# Nanobody variants against a Burkholderia DUF1488 family protein

The target, a DUF1488 family protein from Burkholderia: MDRSSLVWAGVPHSSDGVVFQVRVGRGLQRFHVSRLILEKACDLERLASDARQLECFYEHLAPILAVARKTRSAAKADTVSLNVSDFVRPGSTRAGQDARAGMR

The starting nanobody, numbered sequentially along its chain: QVQLQESGGGLVQPGGSLRLSCAASGFSSSIDAESWVRQAPGEGREWVSSITLAGGKTYYADSVKGRFTIARDNVKNTLYLLMDSLKSDDTAVYYCARYDSGRDDPSWGQGTQVTVSS

Predicted complex (target, then binder):
Amino acid sequence: MDRSSLVWAGVPHSSDGVVFQVRVGRGLQRFHVSRLILEKACDLERLASDARQLECFYEHLAPILAVARKTRSAAKADTVSLNVSDFVRPGSTRAGQDARAGMR
Amino acid sequence: QVQLQESGGGLVQPGGSLRLSCAASGFSSSIDAESWVRQAPGEGREWVSSITLAGGKTYYADSVKGRFTIARDNVKNTLYLLMDSLKSDDTAVYYCARYDSGRDDPSWGQGTQVTVSS
Repeated sequence: MDRSSLVWAGVPHSSDGVVFQVRVGRGLQRFHVSRLILEKACDLERLASDARQLECFYEHLAPILAVARKTRSAAKADTVSLNVSDFVRPGSTRAGQDARAGMR
Repeated sequence: QVQLQESGGGLVQPGGSLRLSCAASGFSSSIDAESWVRQAPGEGREWVSSITLAGGKTYYADSVKGRFTIARDNVKNTLYLLMDSLKSDDTAVYYCARYDSGRDDPSWGQGTQVTVSS
């Protein structure tokens, strides 16, 4: 049974997305999912309130956590920012058909 | 700066129910959400449930969905967790966490012990 790795989530002072903490292996890592990512990949409306950012975060929790688990921390980073490219696939190519194979 | 104090924990048999409370006092600012987080013996902290203050929407970890209910009493400034159909896996210290606007870290309570044992 897979236990949830999320510990907590909140909106930083900048109002730019959601900062959250995840268990990664035996340690803890903070991540940041930006407002841009929430808008582009998670259906967040423009100019959304902080509470709406958290709602959107929780409503898309599984894919956000999946990206966070794959994102390697720089040794010096207290908070690791997620990249929009990890959520939004590039334009179509032969790799567009590999989007199914991107289940990895 | 807010002070959070959990209460309502205890020893209960499997299948039993408990209601946890988290009372907030002290300086208060805008709140975006409140959460319950638990820590089982020998484990890291695990998110359980959240309630967002703007919409009153509730969210649950898969492990507690359908059994736990989060609620807030805005008049009493108190967060609740109603736990039904308790299992041994629910044994943990339960913490409330409050995320105020403009803070990077939540404010935490001291925790309340829930033990589910036959």

All structures and binding effects described here were computed, not measured.

## CDR2, CDR3 and the target helix around E55

The first trial paired S50L with R103M; if tested, this binder should come out behind the starting design, which remained the baseline. In CDR2, S50 had packed against target Y58 and hydrogen-bonded to it, whereas leucine kept only the packing. Position 103 in CDR3 just grazed target V11 with either side chain, so the lost hydrogen bond was the likelier cause, though the mutations were not separated.

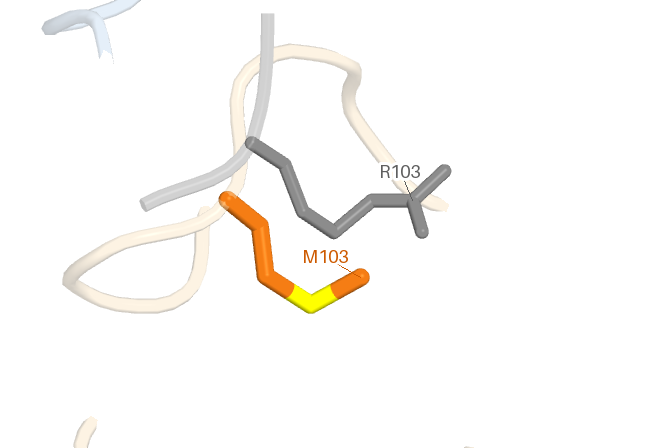
Binder R103M, old side chain gray and new orange; target residues, blue in these close-ups, are too distant here to be drawn. The close-ups each come from a single predicted structure, whose polar contacts are dashed; the text follows the consensus of the predictions, so the two can differ.

Scoring Y59H in CDR2 gave far poorer predicted binding. The tyrosine had lain against target E55, Y58 and E59, hydrogen-bonding to E59. The variant could not be placed reliably, but a smaller ring without the hydroxyl would plausibly struggle to span that stretch of helix.

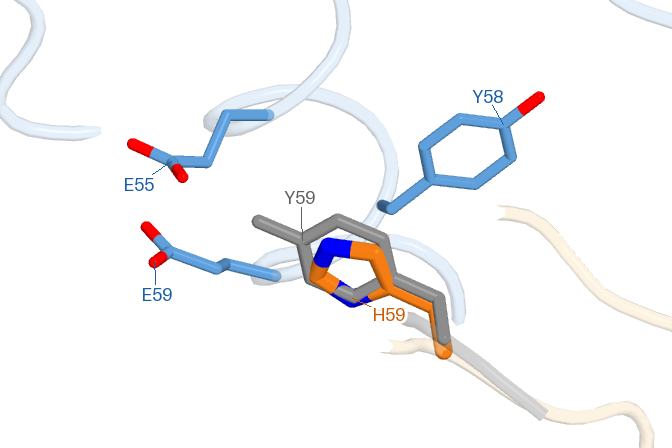
Binder Y59H beside target E55, Y58 and E59.

With T52Y, also in CDR2, predicted affinity fell far below the baseline. The compact threonine had both packed against target E55 and hydrogen-bonded to it. No dependable pose emerged for tyrosine, which may have been too bulky so close to the helix.

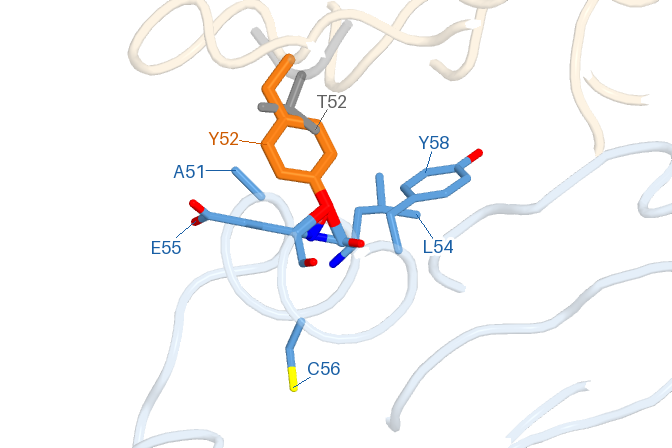
Binder T52Y with target A51, L54, E55, C56 and Y58.

Combining T52Y with D104M gave a binder expected to finish far behind the baseline. D104 in CDR3 had only brushed target W8, P12, H13 and R30. The new complex was uncertain, and since T52Y alone had done similar damage, the methionine's effect could not be read.

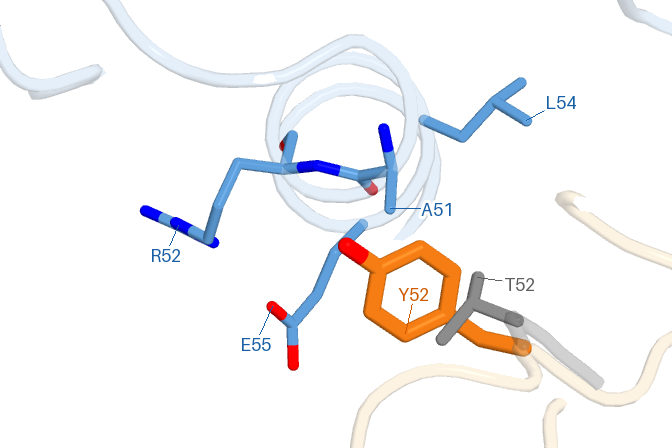
Binder T52Y among target A51, R52, L54 and E55.

Evaluating G55S together with Y99H gave better predicted binding, and both were carried into a new baseline. In CDR2, serine gave a hydrogen bond to target E55, which glycine had hardly reached. In CDR3, Y99 had covered target W8, A9, G10 and V11; histidine kept the W8 packing and hydrogen-bonded to the A9 backbone. Binder D104 also gained a hydrogen bond to the backbone of target H13. These polar contacts probably helped, but neither mutation could be credited alone.

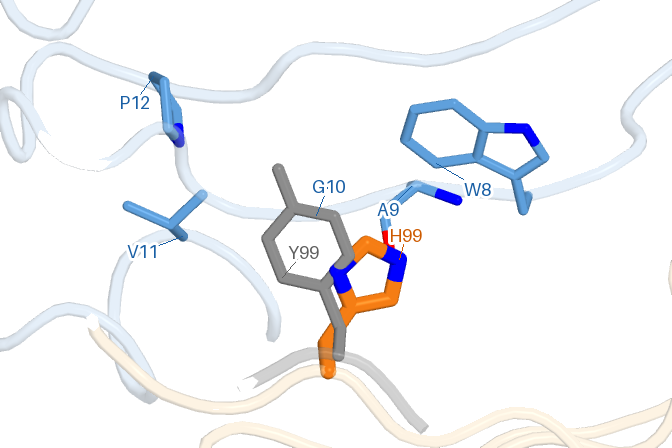
Binder Y99H alongside target W8, A9, G10, V11 and P12.

The CDR2 variant K57Y had much lower predicted affinity than this new baseline. Although near the positive target R52, the lysine had packed against target E55 and formed salt bridges with E55 and E59. Tyrosine yielded no trustworthy model; removing a positive charge from this acidic patch with nothing to replace it was a likely cost.

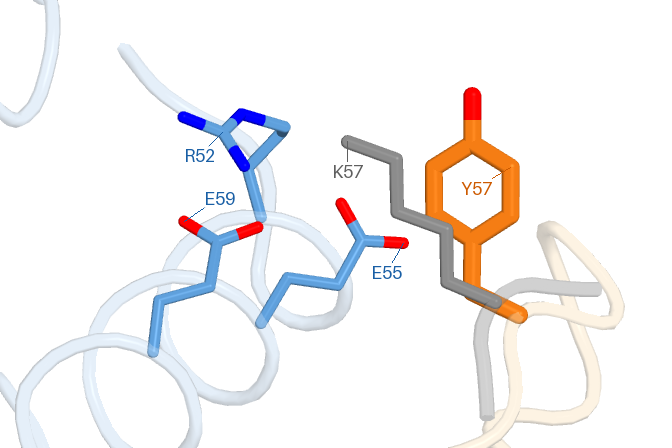
Binder K57Y with target R52, E55 and E59.

Were Y59N and R103N tested together, they should trail the baseline by a wide margin. R103 had merely skimmed target V11 and P12, while Y59 had supplied packing and a hydrogen bond along the helix. Without a reliable pose, the lost aromatic ring was only the leading suspect.

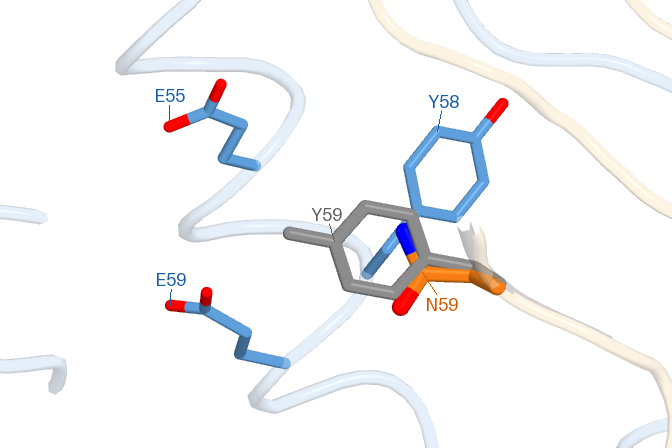
Binder Y59N, laid onto the earlier design's pose, with target E55, Y58 and E59.

The calculation for T52Y with K57D predicted far weaker binding and left the geometry unresolved. Both original residues had engaged target E55. Besides repeating the bulky tyrosine, this trial put a negative charge where lysine had paired with target E55 and E59, presumably inviting repulsion.

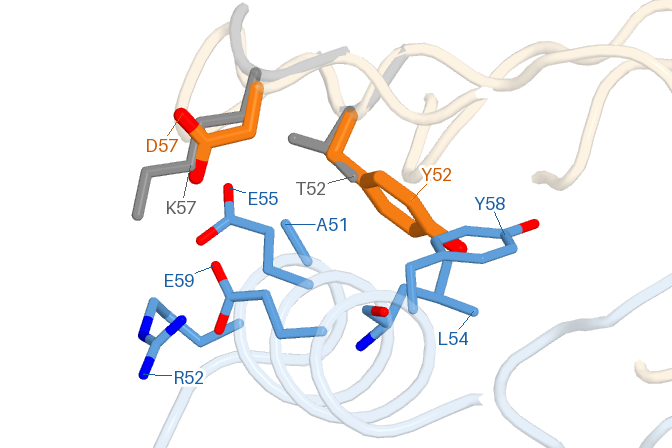
Binder T52Y and K57D, superposed on the earlier design's pose, with target A51, R52, L54, E55, Y58 and E59.

## The loops facing Y58 and V11

For S35D in CDR1, modelled affinity dropped sharply. The serine had made only glancing contact with target Y58, and the variant had no credible pose, so the contacts did not explain the loss. A carboxylate may have been hard to accommodate in that space.

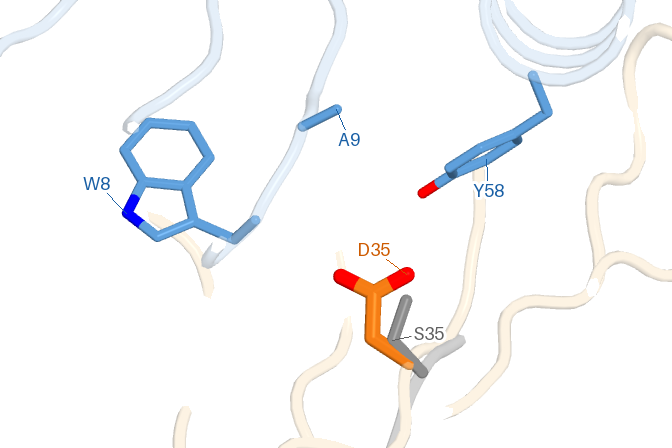
Binder S35D, overlaid on the earlier design's pose, with target W8, A9 and Y58.

A binder carrying S55D and Y59H was predicted to land far behind the baseline, with no settled binding mode. S55 had hydrogen-bonded to target E55, which an aspartate might repel. Y59H had already been very costly alone, however, so this trial said little about aspartate.

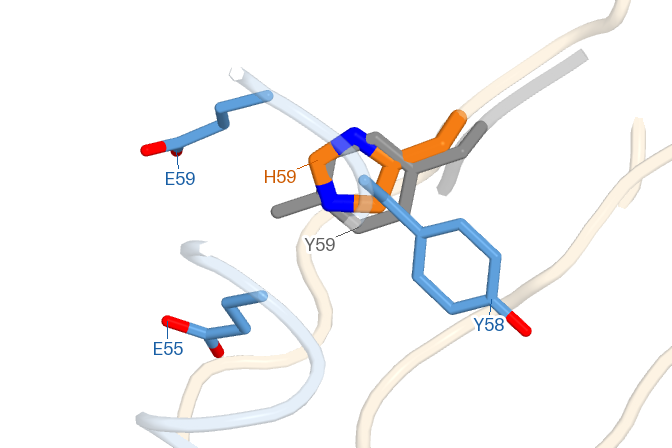
Binder Y59H shown with target E55, Y58 and E59.

Scoring A33M with Y59V returned much poorer computed binding. A33 in CDR1 had scarcely met target L54, and the variant's contacts could not be established. Valine has neither the reach nor the hydroxyl of Y59, consistent with the target helix favoring tyrosine there.

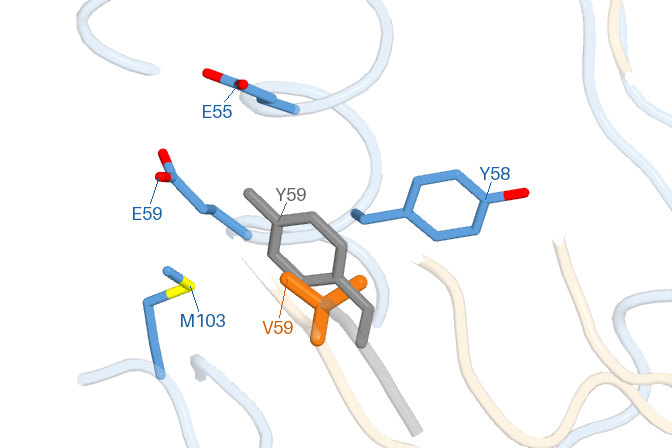
Binder Y59V with target residues E55, Y58, E59 and M103.

With R103P in CDR3, computed affinity decreased relative to the baseline. Arginine had lightly touched target V11 and P12, and proline brushed only V11. Nearby, binder D104 lost its hydrogen bond to the target H13 backbone, while the backbone of binder G102 gained one. Proline may have constrained the loop into a less favorable shape.

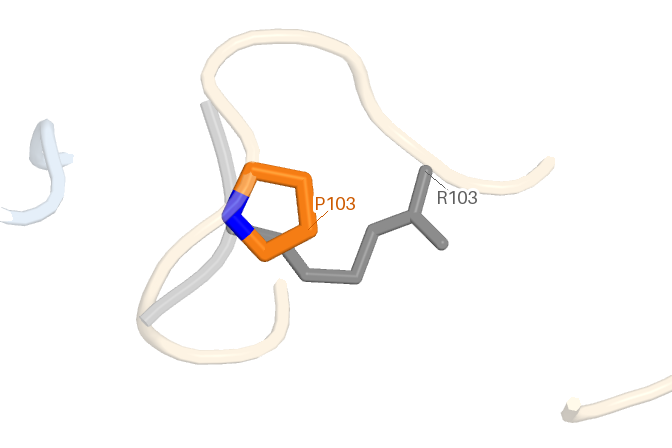
Binder R103P, with no target residue near enough to draw.

Y59D, if tested, should fall far behind the baseline. It could not be modelled with confidence, but it replaced a ring lying against target E55, Y58 and E59 with a short acid. Lost packing and repulsion from the glutamates could both have contributed.

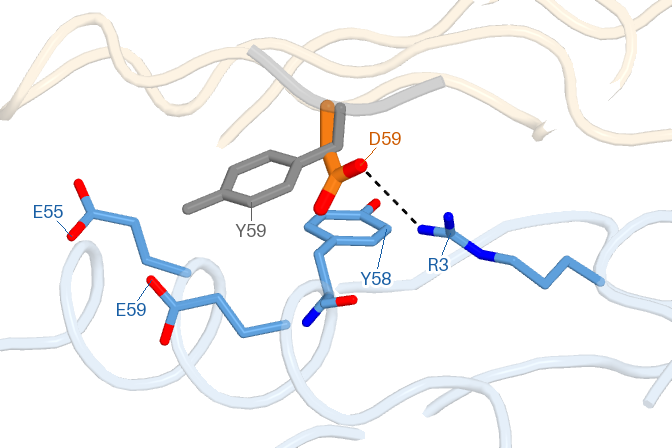
Binder Y59D with target R3, E55, Y58 and E59.

## The target helix from D50 to E55

Assessing D32L in CDR1 predicted stronger binding, and the mutation joined the baseline. The aspartate had sat close to target D50, acid against acid, whereas leucine packed against target V11, D50 and A51. The gain probably came from exchanging repulsion for packing. CDR3 adjusted too: D104 gave up its hydrogen bond to target H13 and packed against target V19, while D105 settled against target W8.

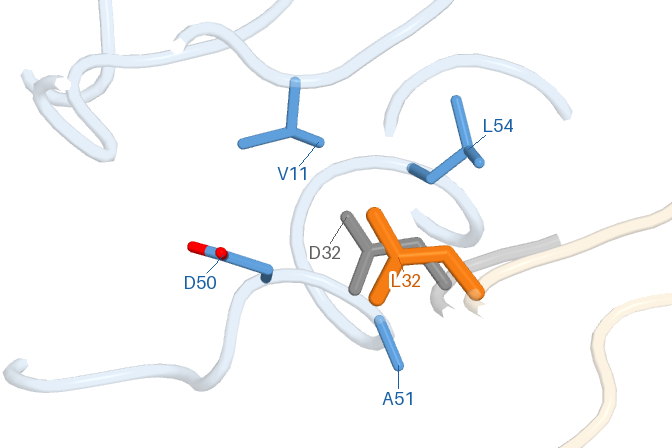
Binder D32L with target V11, D50, A51 and L54.

The CDR2 variant S55R roughly matched this baseline in predicted affinity and was not kept. Arginine replaced serine's hydrogen bond with a salt bridge to target E55, but approached the positive target R52. Meanwhile, binder K57 lost both its salt bridges and its own proximity to R52. One cation seemed largely to have stood in for the other.

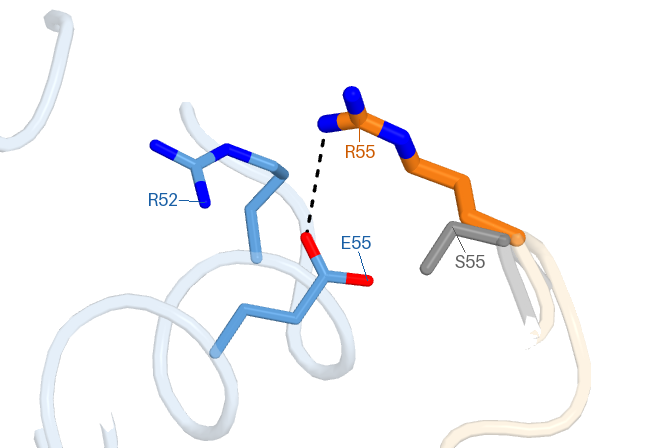
Binder S55R near target R52 and E55.

S55H was expected to come out about level with the baseline, so serine stayed. Histidine preserved the hydrogen bond to target E55 and added packing against target R52 and E55, but the extra contact brought no evident benefit.

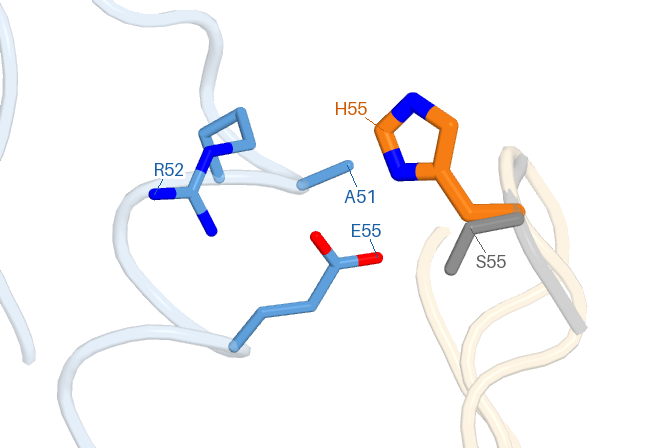
Binder S55H near target A51, R52 and E55.

## CDR3 and the target strand around W8

Scoring H99Q with G102Y left predicted binding essentially unchanged, and neither was retained. Glutamine lost histidine's hydrogen bond to the target A9 backbone and only skirted the strand, and binder D105 came off target W8. Tyrosine packed against target H13, which glycine had only grazed. The gain and losses may have cancelled.

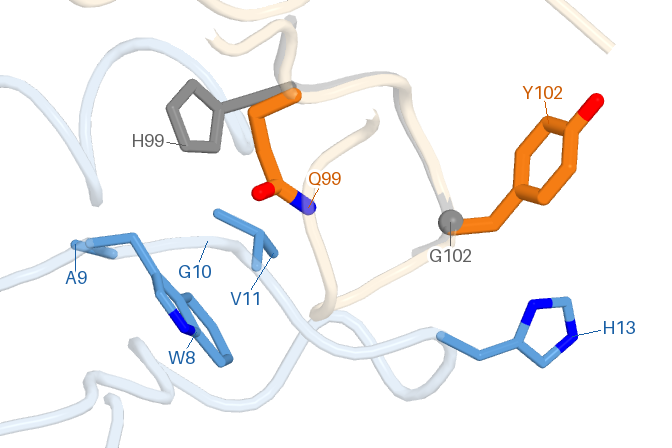
Binder H99Q and G102Y with target W8, A9, G10, V11 and H13.

With P106L, predicted affinity was about equal to that of the baseline, which stood. Leucine packed against target W8 as proline had. Binder H99 moved its hydrogen bond from the backbone of target A9 to that of V11 and gained packing against G10. Binder D104 traded packing with target V19 for a hydrogen bond to the H13 backbone, and binder D105 left W8. The loop apparently had more than one comparable arrangement.

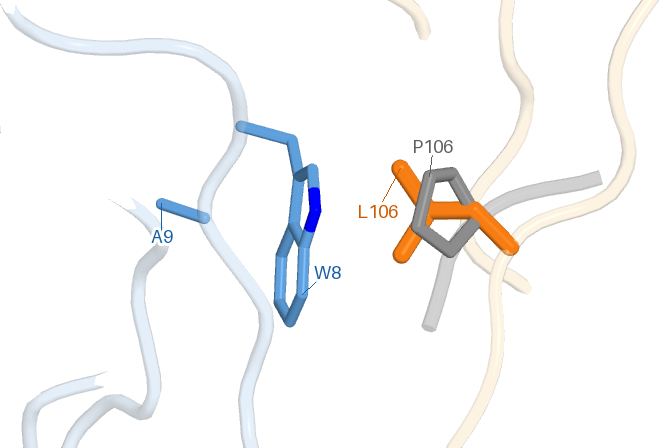
Binder P106L beside target W8 and A9.

## The whole interface

The best design carried D32L, G55S and Y99H. It was predicted to bind far better than the start, with a confidently modelled interface.

Its sequence: QVQLQESGGGLVQPGGSLRLSCAASGFSSSILAESWVRQAPGEGREWVSSITLASGKTYYADSVKGRFTIARDNVKNTLYLLMDSLKSDDTAVYYCARHDSGRDDPSWGQGTQVTVSS

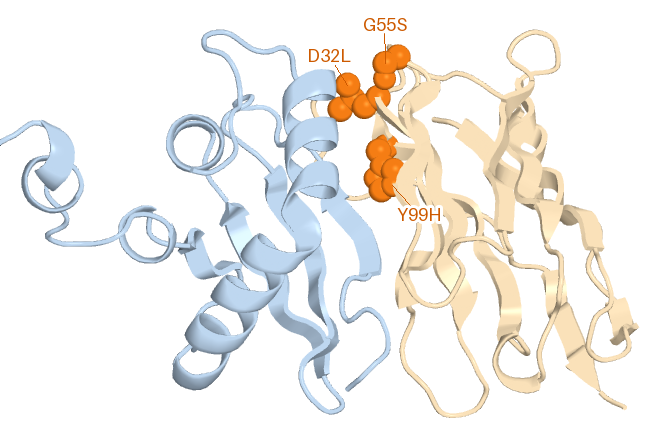
The final complex, target pale blue and binder pale orange, with side chains that differ from the start as orange spheres.

Along the target's E55, Y58 and E59, the predictions favored compact hydrogen-bonding residues at binder positions 50 and 52, lysine at 57 and tyrosine at 59. Position 55 was more permissive, with serine, histidine and arginine each engaging E55 and faring similarly. Beside target D50, binder position 32 did better with a hydrophobic leucine than with an acid.

On the strand side, binder D105, P106 and W108 packed around target W8, binder H99 bonded to the A9 backbone, and the acidic D104 and D105 paired with target R30. This region tolerated leucine at 106, and glutamine at 99 together with tyrosine at 102. The binder's framework also contributed, though it was never varied: W47 lay against target L6, V7, Y58 and L61, E46 paired with target R3, and the R45 backbone bonded to target R23.

The predictions argued against replacing binder Y59, putting tyrosine at 52 or 57, introducing aspartate at 35 or placing proline at 103. They favored a binder that kept its acids near target R30 and met the acidic helix with packing, hydrogen bonds and a positive charge.